Target, an SCP2 sterol-binding domain-containing protein from a Deltaproteobacteria bacterium: MPDAESIAIELYLRNQVAPRFAQIVGDAATRLEALQREVADLRAARGSIAWEIDGPGGGTWYLNIADGAMAVDTAPIEPPVMHVVQSLADWQRFAAGATTPGFLGGSNSGRAFGKTRIDRLKTIKGSVRFVITSLPDGGEWALVTRFGSGPFLAEPQTTVTLDAAVMRQMQSGEINPQLAFMQGQVKIAGDAGLAMQLGMALFL

Starting design, a helical minibinder of 79 residues: SKFLAALFVMLAMMPEEGRLKVFKFYRDNPQLLPPEVVYKFADLSIEVLEGSDADPEYIKEAIEALEGVKERYEELKKQ

Here is the predicted structure of the unmutated complex.
């Protein structure tokens, strides 16, 4: 007759170990379905983003999103959902930096320009200045984003200022939002409602 | 409020795992949110998540944490 240890081992294997494999397979299938939905969202995206670089050597380029692709062109396929304005000097720092926000072409989880995000951005009207401070060389870069159609104020309605170190902590998921705000590492000036609308639109 | 705006800007720049940590942090410590922010933070975040194309398991866990923010806050108010 099997002893108590032999029975306990068998019950553990049958009731704990074996069902775990089915759960792992099911979890993987769920992740696959989620990725398929994400790809469909990216392929359904349609819109234009204007990127204007001021000064000598500058110009305006349009990022035209359609049919799962982005083409860089000199004319938009629709009125731009977002119009970025930046000096050449700031663009050079922006392009070299590791702390660029994902919705501005930086590294993130890869959800930047899907249909859901573009459609949310289309509901925003106004202008926001972004300033990333405390770069490794002690400097900063800035840009202005314009949403909706003009006319726009000479000064942006809202300025969002972010410490570069805080940007890196956000990307790693290791941040204390209370402390970052209290220490002035994230600052909102002007129209806080517009900043909140933008944050909510880009939140996923 | 400027804090609420800053919070949403910060959340927009985080991966899902980091956002979930923030939601759970405030679930466990709702008293750290300004009183006028508690319900706005939770309810607006839930609204955004409900319209999201993110992983359904993440959305479920995040909404549970955010509902927990409100529940825990109400418990603390009664003390």
């Amino acid at each position: 007759m099997p002893d108590a240890e032999s029975i306990a081992i068998e019950l553990y294997l049958r009731n704990q170990v074996a069902p775990r494999f089915a759960q792992i397979v099911g979890d993987a299938a769920t992740r696959l379905e989620a990725l398929q939905r994400e790809v469909a969202d990216l392929r359904a995206a349609r819109g234009s983003i204007a990127w204007e670089i001021d000064g000598p050597g500058g110009g305006t380029w349009y990022l035209n999103i359609a049919d799962g692709a982005m083409a860089v062109d000199t004319a938009p396929i629709e009125p731009p959902v977002m119009h970025v304005v930046q000096s050449l000097a700031d663009w050079q720092r922006f392009a070299a930096g590791a702390t660029t926000p994902g919705f501005l072409g930086g590294s993130n989880s890869g959800r930047a320009f899907g249909k859901t995000r573009i459609d949310r951005l289309k509901t925003i009207k106004g202008s926001v200045r972004f300033v990333i401070t405390s770069l490794p060389d002690g400097g900063e870069w800035a840009l202005v984003t314009r949403f909706g159609s003009g006319p726009f104020l000479a000064e942006p309605q809202t300025t969002v200022t972010l410490d570069a170190a805080v940007m890196r902590q956000m990307q790693s998921g290791e941040i204390n939002p209370q402390l970052a705000f209290m220490q002035g590492q994230v600052k909102i000036a002007g129209d806080a409602g517009l900043a909140m609308q933008l944050g909510m639109a880009l939140f996923l | 409020s400027k804090f609420l705006a800053a919070l949403f800007v910060m959340l927009a720049m985080m991966p899902e795992e980091g956002r979930l940590k923030v939601f759970k942090f405030y679930r466990d410590n709702p008293q750290l949110l300004p009183p006028e922010v508690v319900y706005k933070f939770a309810d607006l975040s839930i609204e955004v998540l409900e319209g999201s194309d993110a992983d359904p398991e993440y959305i479920k866990e995040a909404i549970e944490a955010l509902e927990g923010v409100k529940e825990r806050y109400e418990e603390l108010k009664k003390q």

The site was a largely hydrophobic surface, and all residues numbered above 100 here are the target's. The binder's first helix lay against Met170, Pro177 and Phe181 on one side and a helix running from Ala192 to Phe203 on the other. The rest of the binder reached Phe203, Leu204 and a polar rim that included the target's Asp41, Arg111 and Arg120. Every structure was computed, and every verdict on binding came from a predicted interface score rather than a measurement.

The first trial made the edits F3L and A5E. The binder's Phe3 had rested against Gln178 and Phe181, and its Ala5 against Ala192 and Met196. The variant scored below the starting design, which remained the running best. Leu3 reached only Phe181, while Glu5 kept the alanine's neighbours. A smaller side chain at position 3 or a charge on a nonpolar patch could each explain the drop.

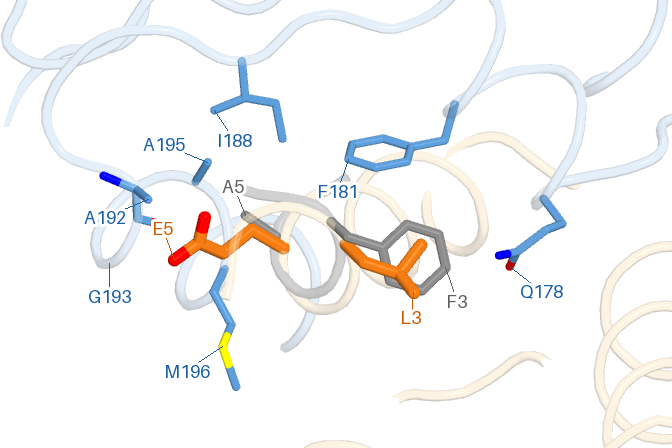
A5E and F3L beside the target's Gln178, Phe181, Ala192 and Met196, with old side chains in gray, new ones in orange and target residues in blue. Here and below, any dashes link polar atoms that lie close in one sampled model; the discussion ignores those that don't recur across predictions.

Next came M14F and Y26L. Met14 had touched Met170 and Ile175, and Tyr26 had hydrogen-bonded to Gln178. The modelled interface deteriorated sharply. Phe14 kept both partners, but Leu26 had no steady contact with the target, and the salt bridge from the binder's Glu16 to Arg111 disappeared. The lost polar contacts may have mattered, as may a rigid ring replacing a flexible methionine.

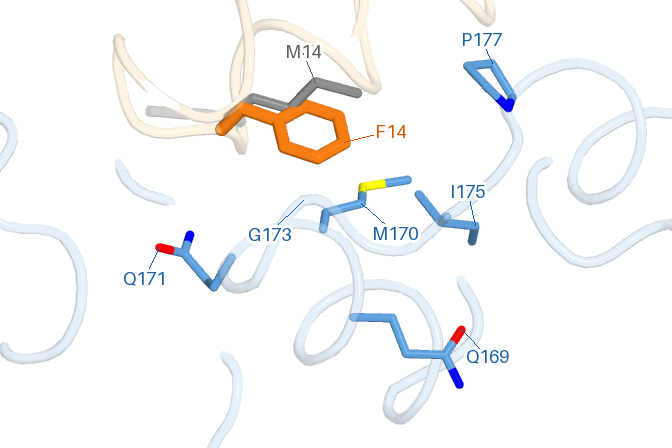
M14F near the target's Met170 and Ile175.

The third trial combined K2L and L4H. Lys2 had only grazed Phe181, Ile188 and Ala192, and Leu4 had lain against Met196. This design was inferior by the score. Leu2 settled against Phe181 and Ile188, and His4 stayed on Met196, but the Glu16 salt bridge was lost. A polar imidazole was plausibly a poorer partner for methionine than leucine had been.

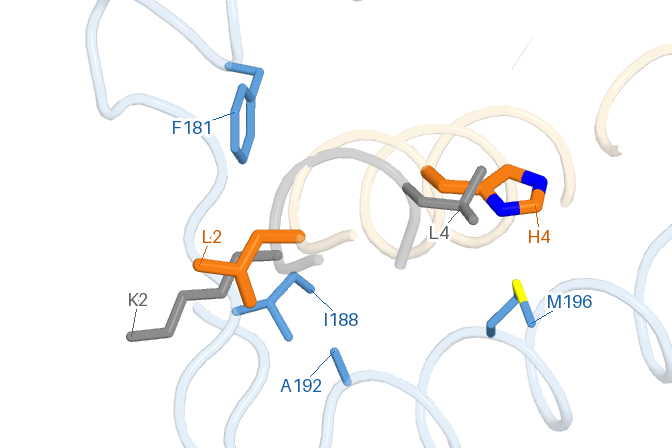
K2L and L4H with the target's Phe181, Ile188 and Met196.

G18N and V22L changed the second helix, where Gly18 had scarcely reached Gly173 and Val22 had contacted Pro177. The modelled interface improved, and both edits entered the running best. Asn18 hydrogen-bonded to the backbone of Met170 and Gln171 and lay against Gly173, while Leu22 stayed on Pro177. A short, neutral amide suits exposed backbone at the end of a helix, which may explain the gain, though the larger leucine could also have helped.

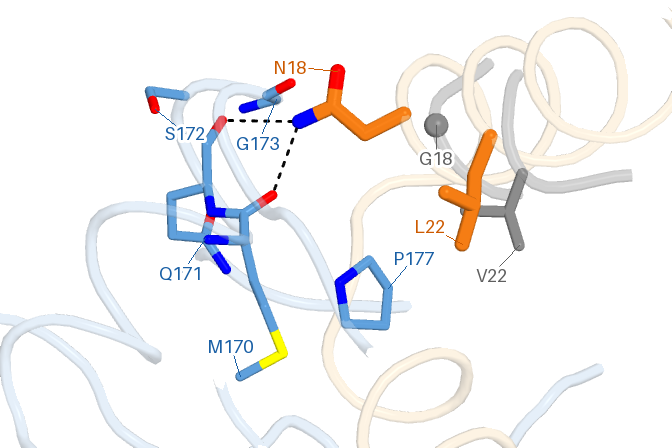
G18N and V22L with the target's Met170, Gln171, Gly173 and Pro177.

The fifth trial tried F8H and N18E. Phe8 had spanned Met196, Gly199, Met200 and Phe203, and Asn18 had supplied the backbone hydrogen bonds. The result was expected to be a much weaker binder. His8 retained only the two methionines, and Glu18 touched Ser172 and Gly173 without those bonds. Both edits probably cost something, since histidine is less hydrophobic than phenylalanine and a carboxylate cannot donate hydrogen bonds.

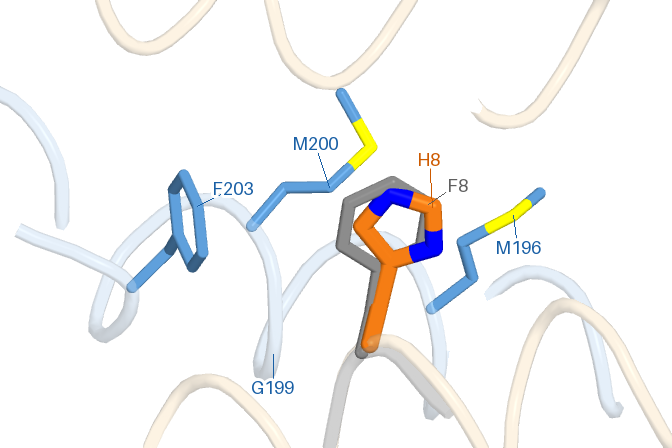
F8H among the target's Met196, Gly199, Met200 and Phe203.

A5W and V48M enlarged two side chains: Ala5, next to Ala192 and Met196, and Val48, next to Met200, Phe203 and Leu204. The variant scored far below the running best. It could not be placed reliably on the target, so there were no new contacts to read. Tryptophan may have been too bulky where the two helices approached closely, although Met48 could also have crowded its neighbours.

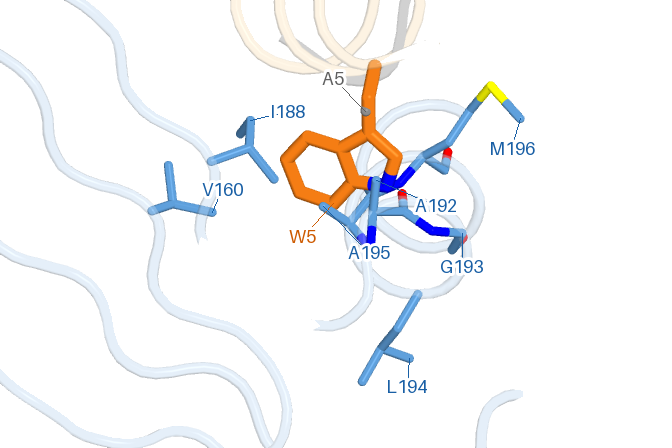
A5W, laid onto the earlier design's pose, near the target's Ala192, Ala195 and Met196.

The seventh trial introduced E16L and L49A. Glu16 had formed the salt bridge with Arg111, and Leu49 had made no lasting target contact. This variant was superior by the score and became the running best. Leu16 brushed Ser109, Phe203 and Leu204, and Ala49 brushed Leu204. Elsewhere, the binder's Ala12 gained Phe203, its Ser52 bonded to the backbone of Leu204, and the backbone of its Met13 exchanged a hydrogen bond with Gln171 for one with Asn108. The salt bridge was evidently dispensable here, and the pair may have let the binder settle closer around Phe203 and Leu204.

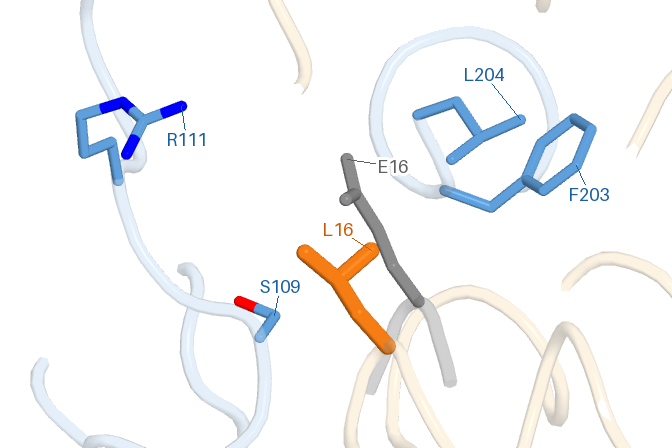
E16L near the target's Ser109, Arg111, Phe203 and Leu204.

L7F and L11A altered two first-helix leucines, which had contacted Pro177 and Phe203 respectively. The modelled interface deteriorated markedly. Each new residue kept its partner, but the binder's Phe3 lost Pro177, Ala12 lost Gly199 and Met13 lost its bond to Asn108. Adding bulk at one position while removing it a turn later may have shifted the helix.

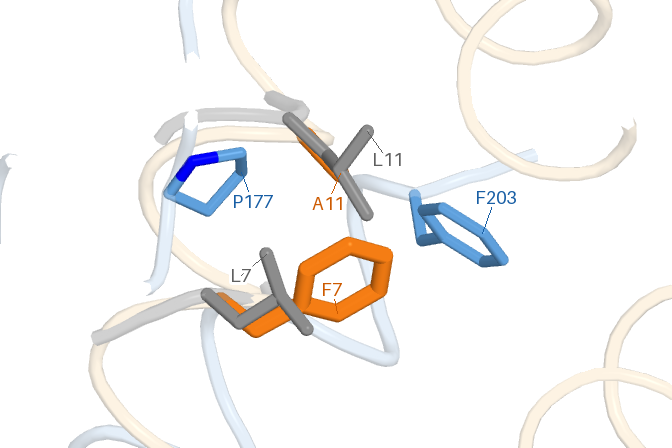
L7F and L11A beside the target's Pro177 and Phe203.

The ninth trial paired R19F with D53N. Arg19 had leaned on Phe203 and hydrogen-bonded to its backbone, while Asp53 had sat near a like charge, the target's Asp41. The variant scored about level with the running best, and neither edit was kept. Phe19 contacted Phe203 and Leu204, and Asn53 hydrogen-bonded to the target's Asp41. These gains may have been offset by the loss of the arginine's hydrogen bond, the Ala12 contact with Phe203 and the Met13 bond to Asn108.

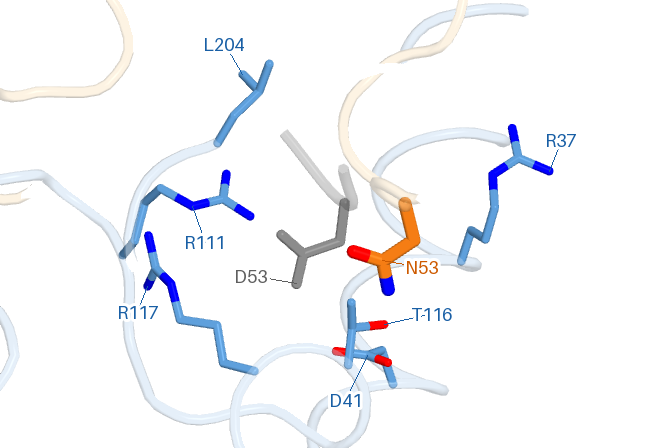
D53N near the target's Arg37, Asp41 and Thr116.

F3L returned, this time with M13K. Phe3 had covered Pro177, Gln178 and Phe181, and Met13 had filled a pocket formed by Pro101, Phe103, Phe130, Leu162, Met167 and Met170. A much weaker binder was predicted, and no dependable binding position emerged. F3L had appeared earlier in a milder setback, so the likelier cause was the cost of burying a lysine's charge in a hydrophobic pocket.

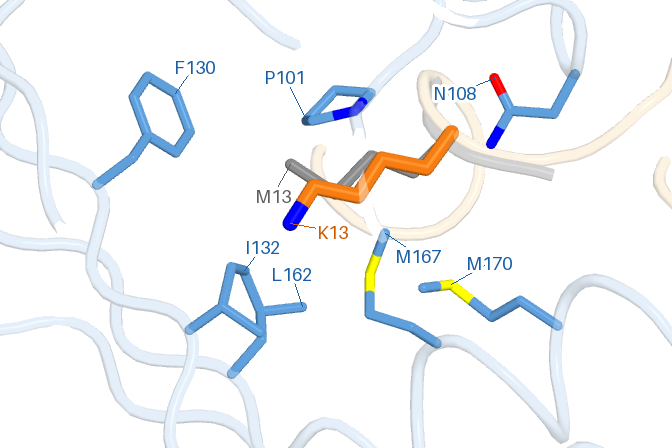
M13K, laid onto the earlier design's pose, among the target's Pro101, Phe130, Leu162, Met167 and Met170.

The eleventh trial made M14L and L16M. Met14 had touched Met170, and Leu16 had been at the fringe of Ser109, Phe203 and Leu204. The design scored below the running best. Leu14 kept Met170 and Met16 reached Leu204, but the binder's Met13 lost both Met167 and Asn108, and its Lys2 lost a bond to the backbone of Ile188. Even these conservative swaps seemed to disturb how the first helix sat.

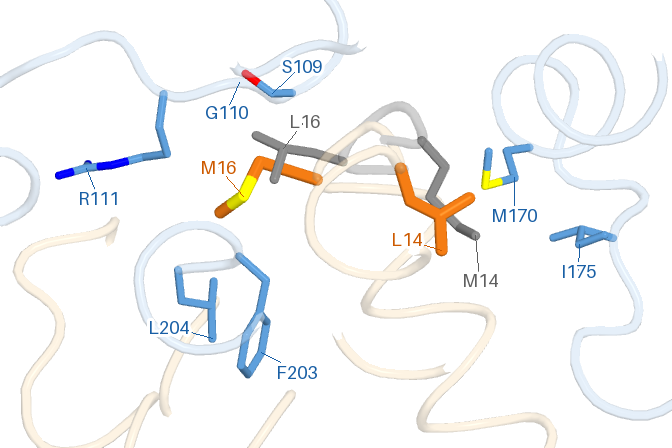
M14L and L16M with the target's Met170, Phe203 and Leu204.

L16K and N18E put charges in place of the lightly engaged Leu16 and of Asn18, the partner of the Met170 and Gln171 backbone. The variant was inferior by the score. Lys16 lay close to Arg111, and Glu18 again touched Ser172 and Gly173 without the asparagine's bonds. The binder's Gly51 and Ser52 also lost hydrogen bonds to Arg120 and Leu204. Repulsion between positive charges and the missing amide were both plausible causes.

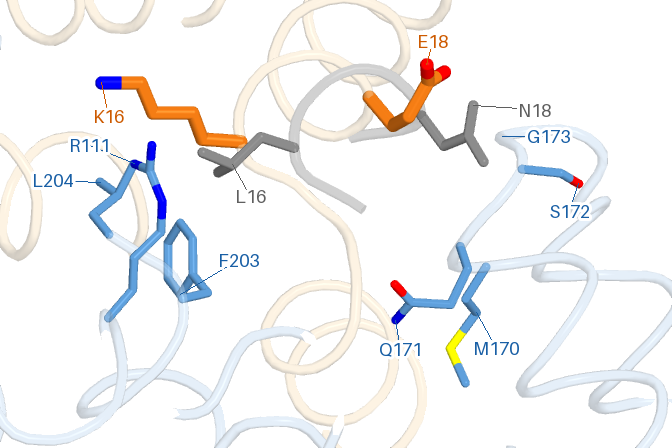
L16K and N18E near the target's Arg111, Met170, Gln171 and Gly173.

The thirteenth trial tested F8Y and P15M. Phe8 had lain across Met196, Gly199, Met200 and Phe203, and Pro15 against Gln171. The variant fell far below the running best by the score, and its placement on the target was uncertain. As with histidine, a polar group on the ring at position 8 may have suited this patch poorly. Losing proline could also have loosened the turn after the first helix.

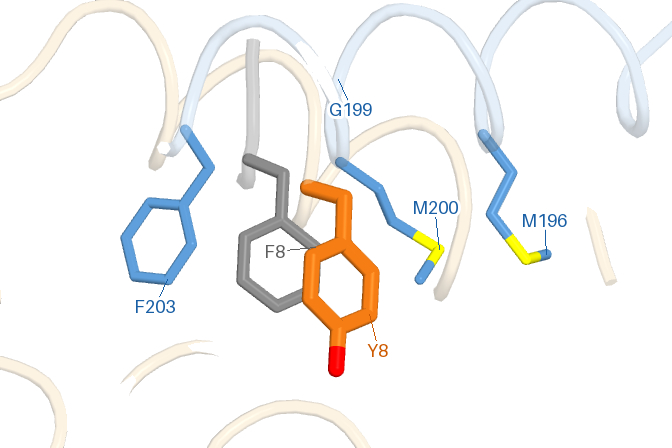
F8Y with the target's Met196, Gly199, Met200 and Phe203.

Y26H and A49M changed two marginal contacts, Tyr26 near Pro177 and Gln178, and Ala49 near Leu204. The modelled interface deteriorated substantially. His26 only skimmed Pro177, and Met49 pressed against Leu204. The binder's Phe41 gained Phe203, but its Phe8 and Ala12 both lost it. Bulk at position 49 may have displaced that end of the site, consistent with the earlier gain when alanine replaced leucine, though neither change was tested alone.

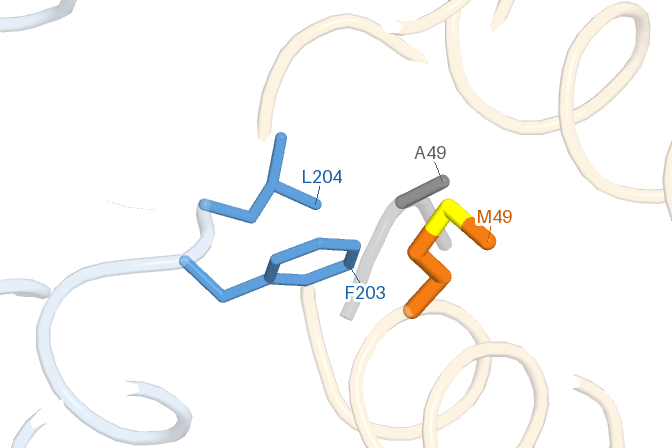
A49M beside the target's Phe203 and Leu204.

P15S and N18G followed, replacing the proline that touched Gln171 and the asparagine that bonded to the backbone of Met170 and Gln171. The design was expected to be a weaker binder. Ser15 made only faint contacts, and Gly18 hardly reached Gly173. Every variant that gave up Asn18 lost ground, which suggested that its hydrogen bonds mattered, although added flexibility could also have contributed here.

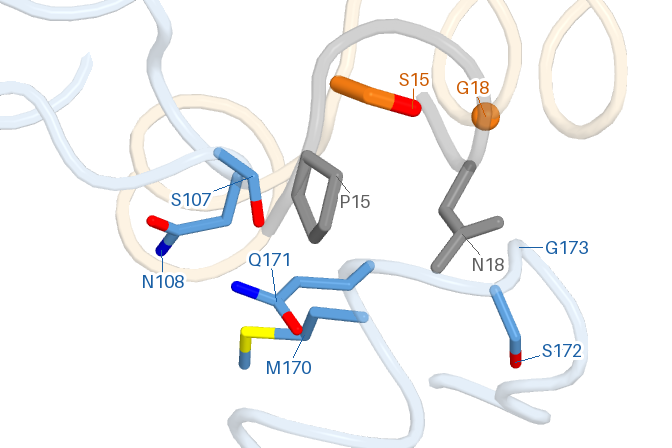
P15S and N18G near the target's Asn108, Met170, Gln171 and Gly173.

The sixteenth trial made R19I and A54V. Arg19 had contacted Phe203 and bonded to its backbone, and Ala54 had just reached Arg111. The modelled interface improved, and both edits joined the running best. Ile19 stayed on Phe203 without the hydrogen bond, Val54 gained Leu204, and the backbone of the binder's Met14 bonded to Arg111. More hydrophobic cover around Phe203 and Leu204 was a likely reason. Phenylalanine at position 19 had brought no net gain in another pairing, so the branched shape or Val54 may have made the difference.

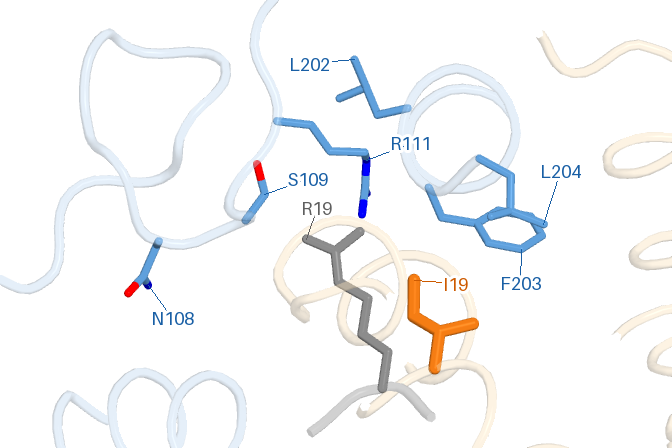
R19I near the target's Arg111, Phe203 and Leu204.

A5E was then tried with L7T. Ala5 had sat against Ala192 and Met196, and Leu7 against Pro177. The variant was far inferior by the score, with no trustworthy arrangement of the complex. Two polar side chains on the helix's hydrophobic face probably undermined it. The fall was larger than when A5E accompanied F3L, hinting that threonine, a poorer helix former than leucine, added to the damage.

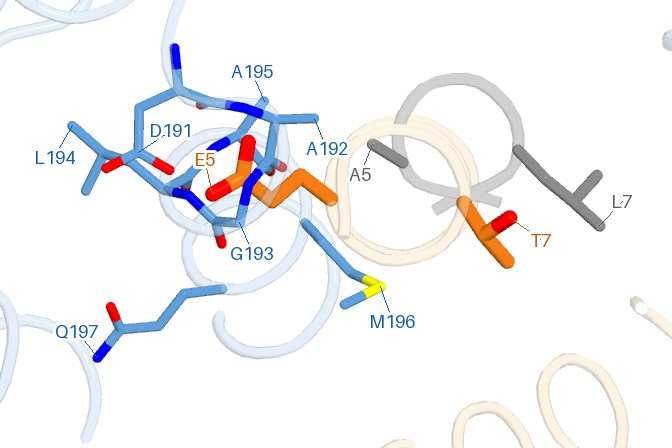
A5E, laid onto the earlier design's pose, near the target's Ala192 and Met196.

M13Q was combined with D53Q. Met13 had occupied the pocket of Pro101, Phe130, Leu162, Met167 and Met170, and Asp53 had touched the target's Asp41 and Thr116. This design scored far below the running best and could not be positioned with confidence. An amide at position 53 had been tolerated in the R19F pairing, so suspicion fell on Gln13. Like lysine, glutamine would bring a polar tip into a pocket with little to satisfy it.

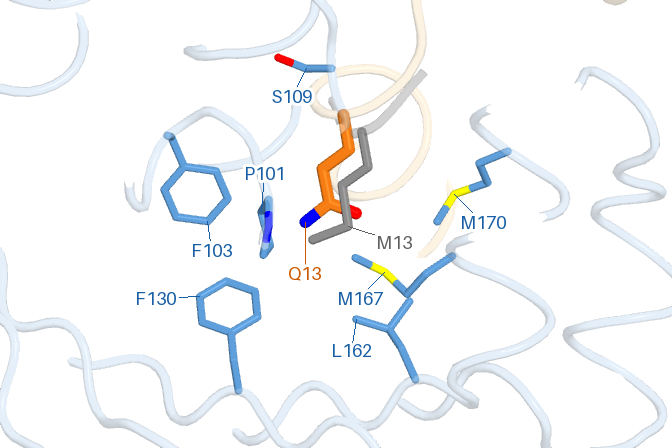
M13Q, laid onto the earlier design's pose, among the target's Pro101, Phe130, Leu162, Met167 and Met170.

The overall best design came from the sixteenth trial and carried E16L, G18N, R19I, V22L, L49A and A54V. It scored far above the start, and its predicted interface was confident.

Final sequence: SKFLAALFVMLAMMPLENILKLFKFYRDNPQLLPPEVVYKFADLSIEVAEGSDVDPEYIKEAIEALEGVKERYEELKKQ

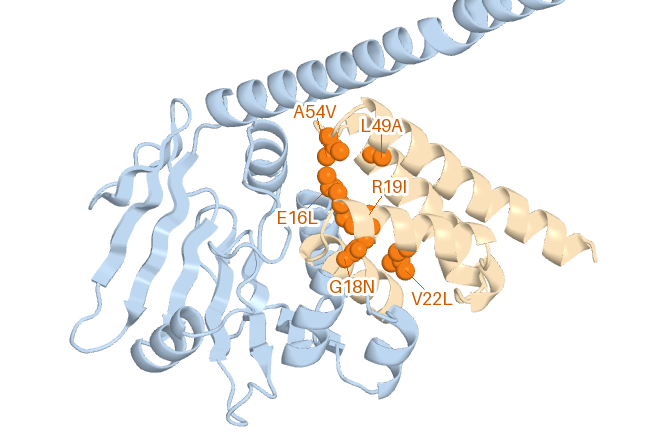
The whole final complex, with the target in pale blue, the binder in pale orange and the side chains that differ from the start as orange spheres.

Because edits always came in pairs, preferences at single positions remained inferences. The predictions favored a hydrophobic first helix to carry the interface, with methionine at binder position 13 in the pocket around Phe130 and Leu162, and phenylalanine at 8 across Met196 to Phe203. They supported a small alanine at 5, phenylalanine at 3, and leucines at 4, 7 and 11. Beyond that helix, they favored Met14 and Pro15 in the turn, asparagine at 18 for the backbone of Met170 and Gln171, and leucine at 22 against Pro177. Around Phe203 and Leu204, the best combination was Leu16, Ile19, Val48 and Val54, with a small Ala49. The predictions argued against polar or charged groups at 5, 7, 8 and 13, extra bulk at 5 and 49, a positive charge at 16 beside Arg111, and replacing Asn18 or Tyr26.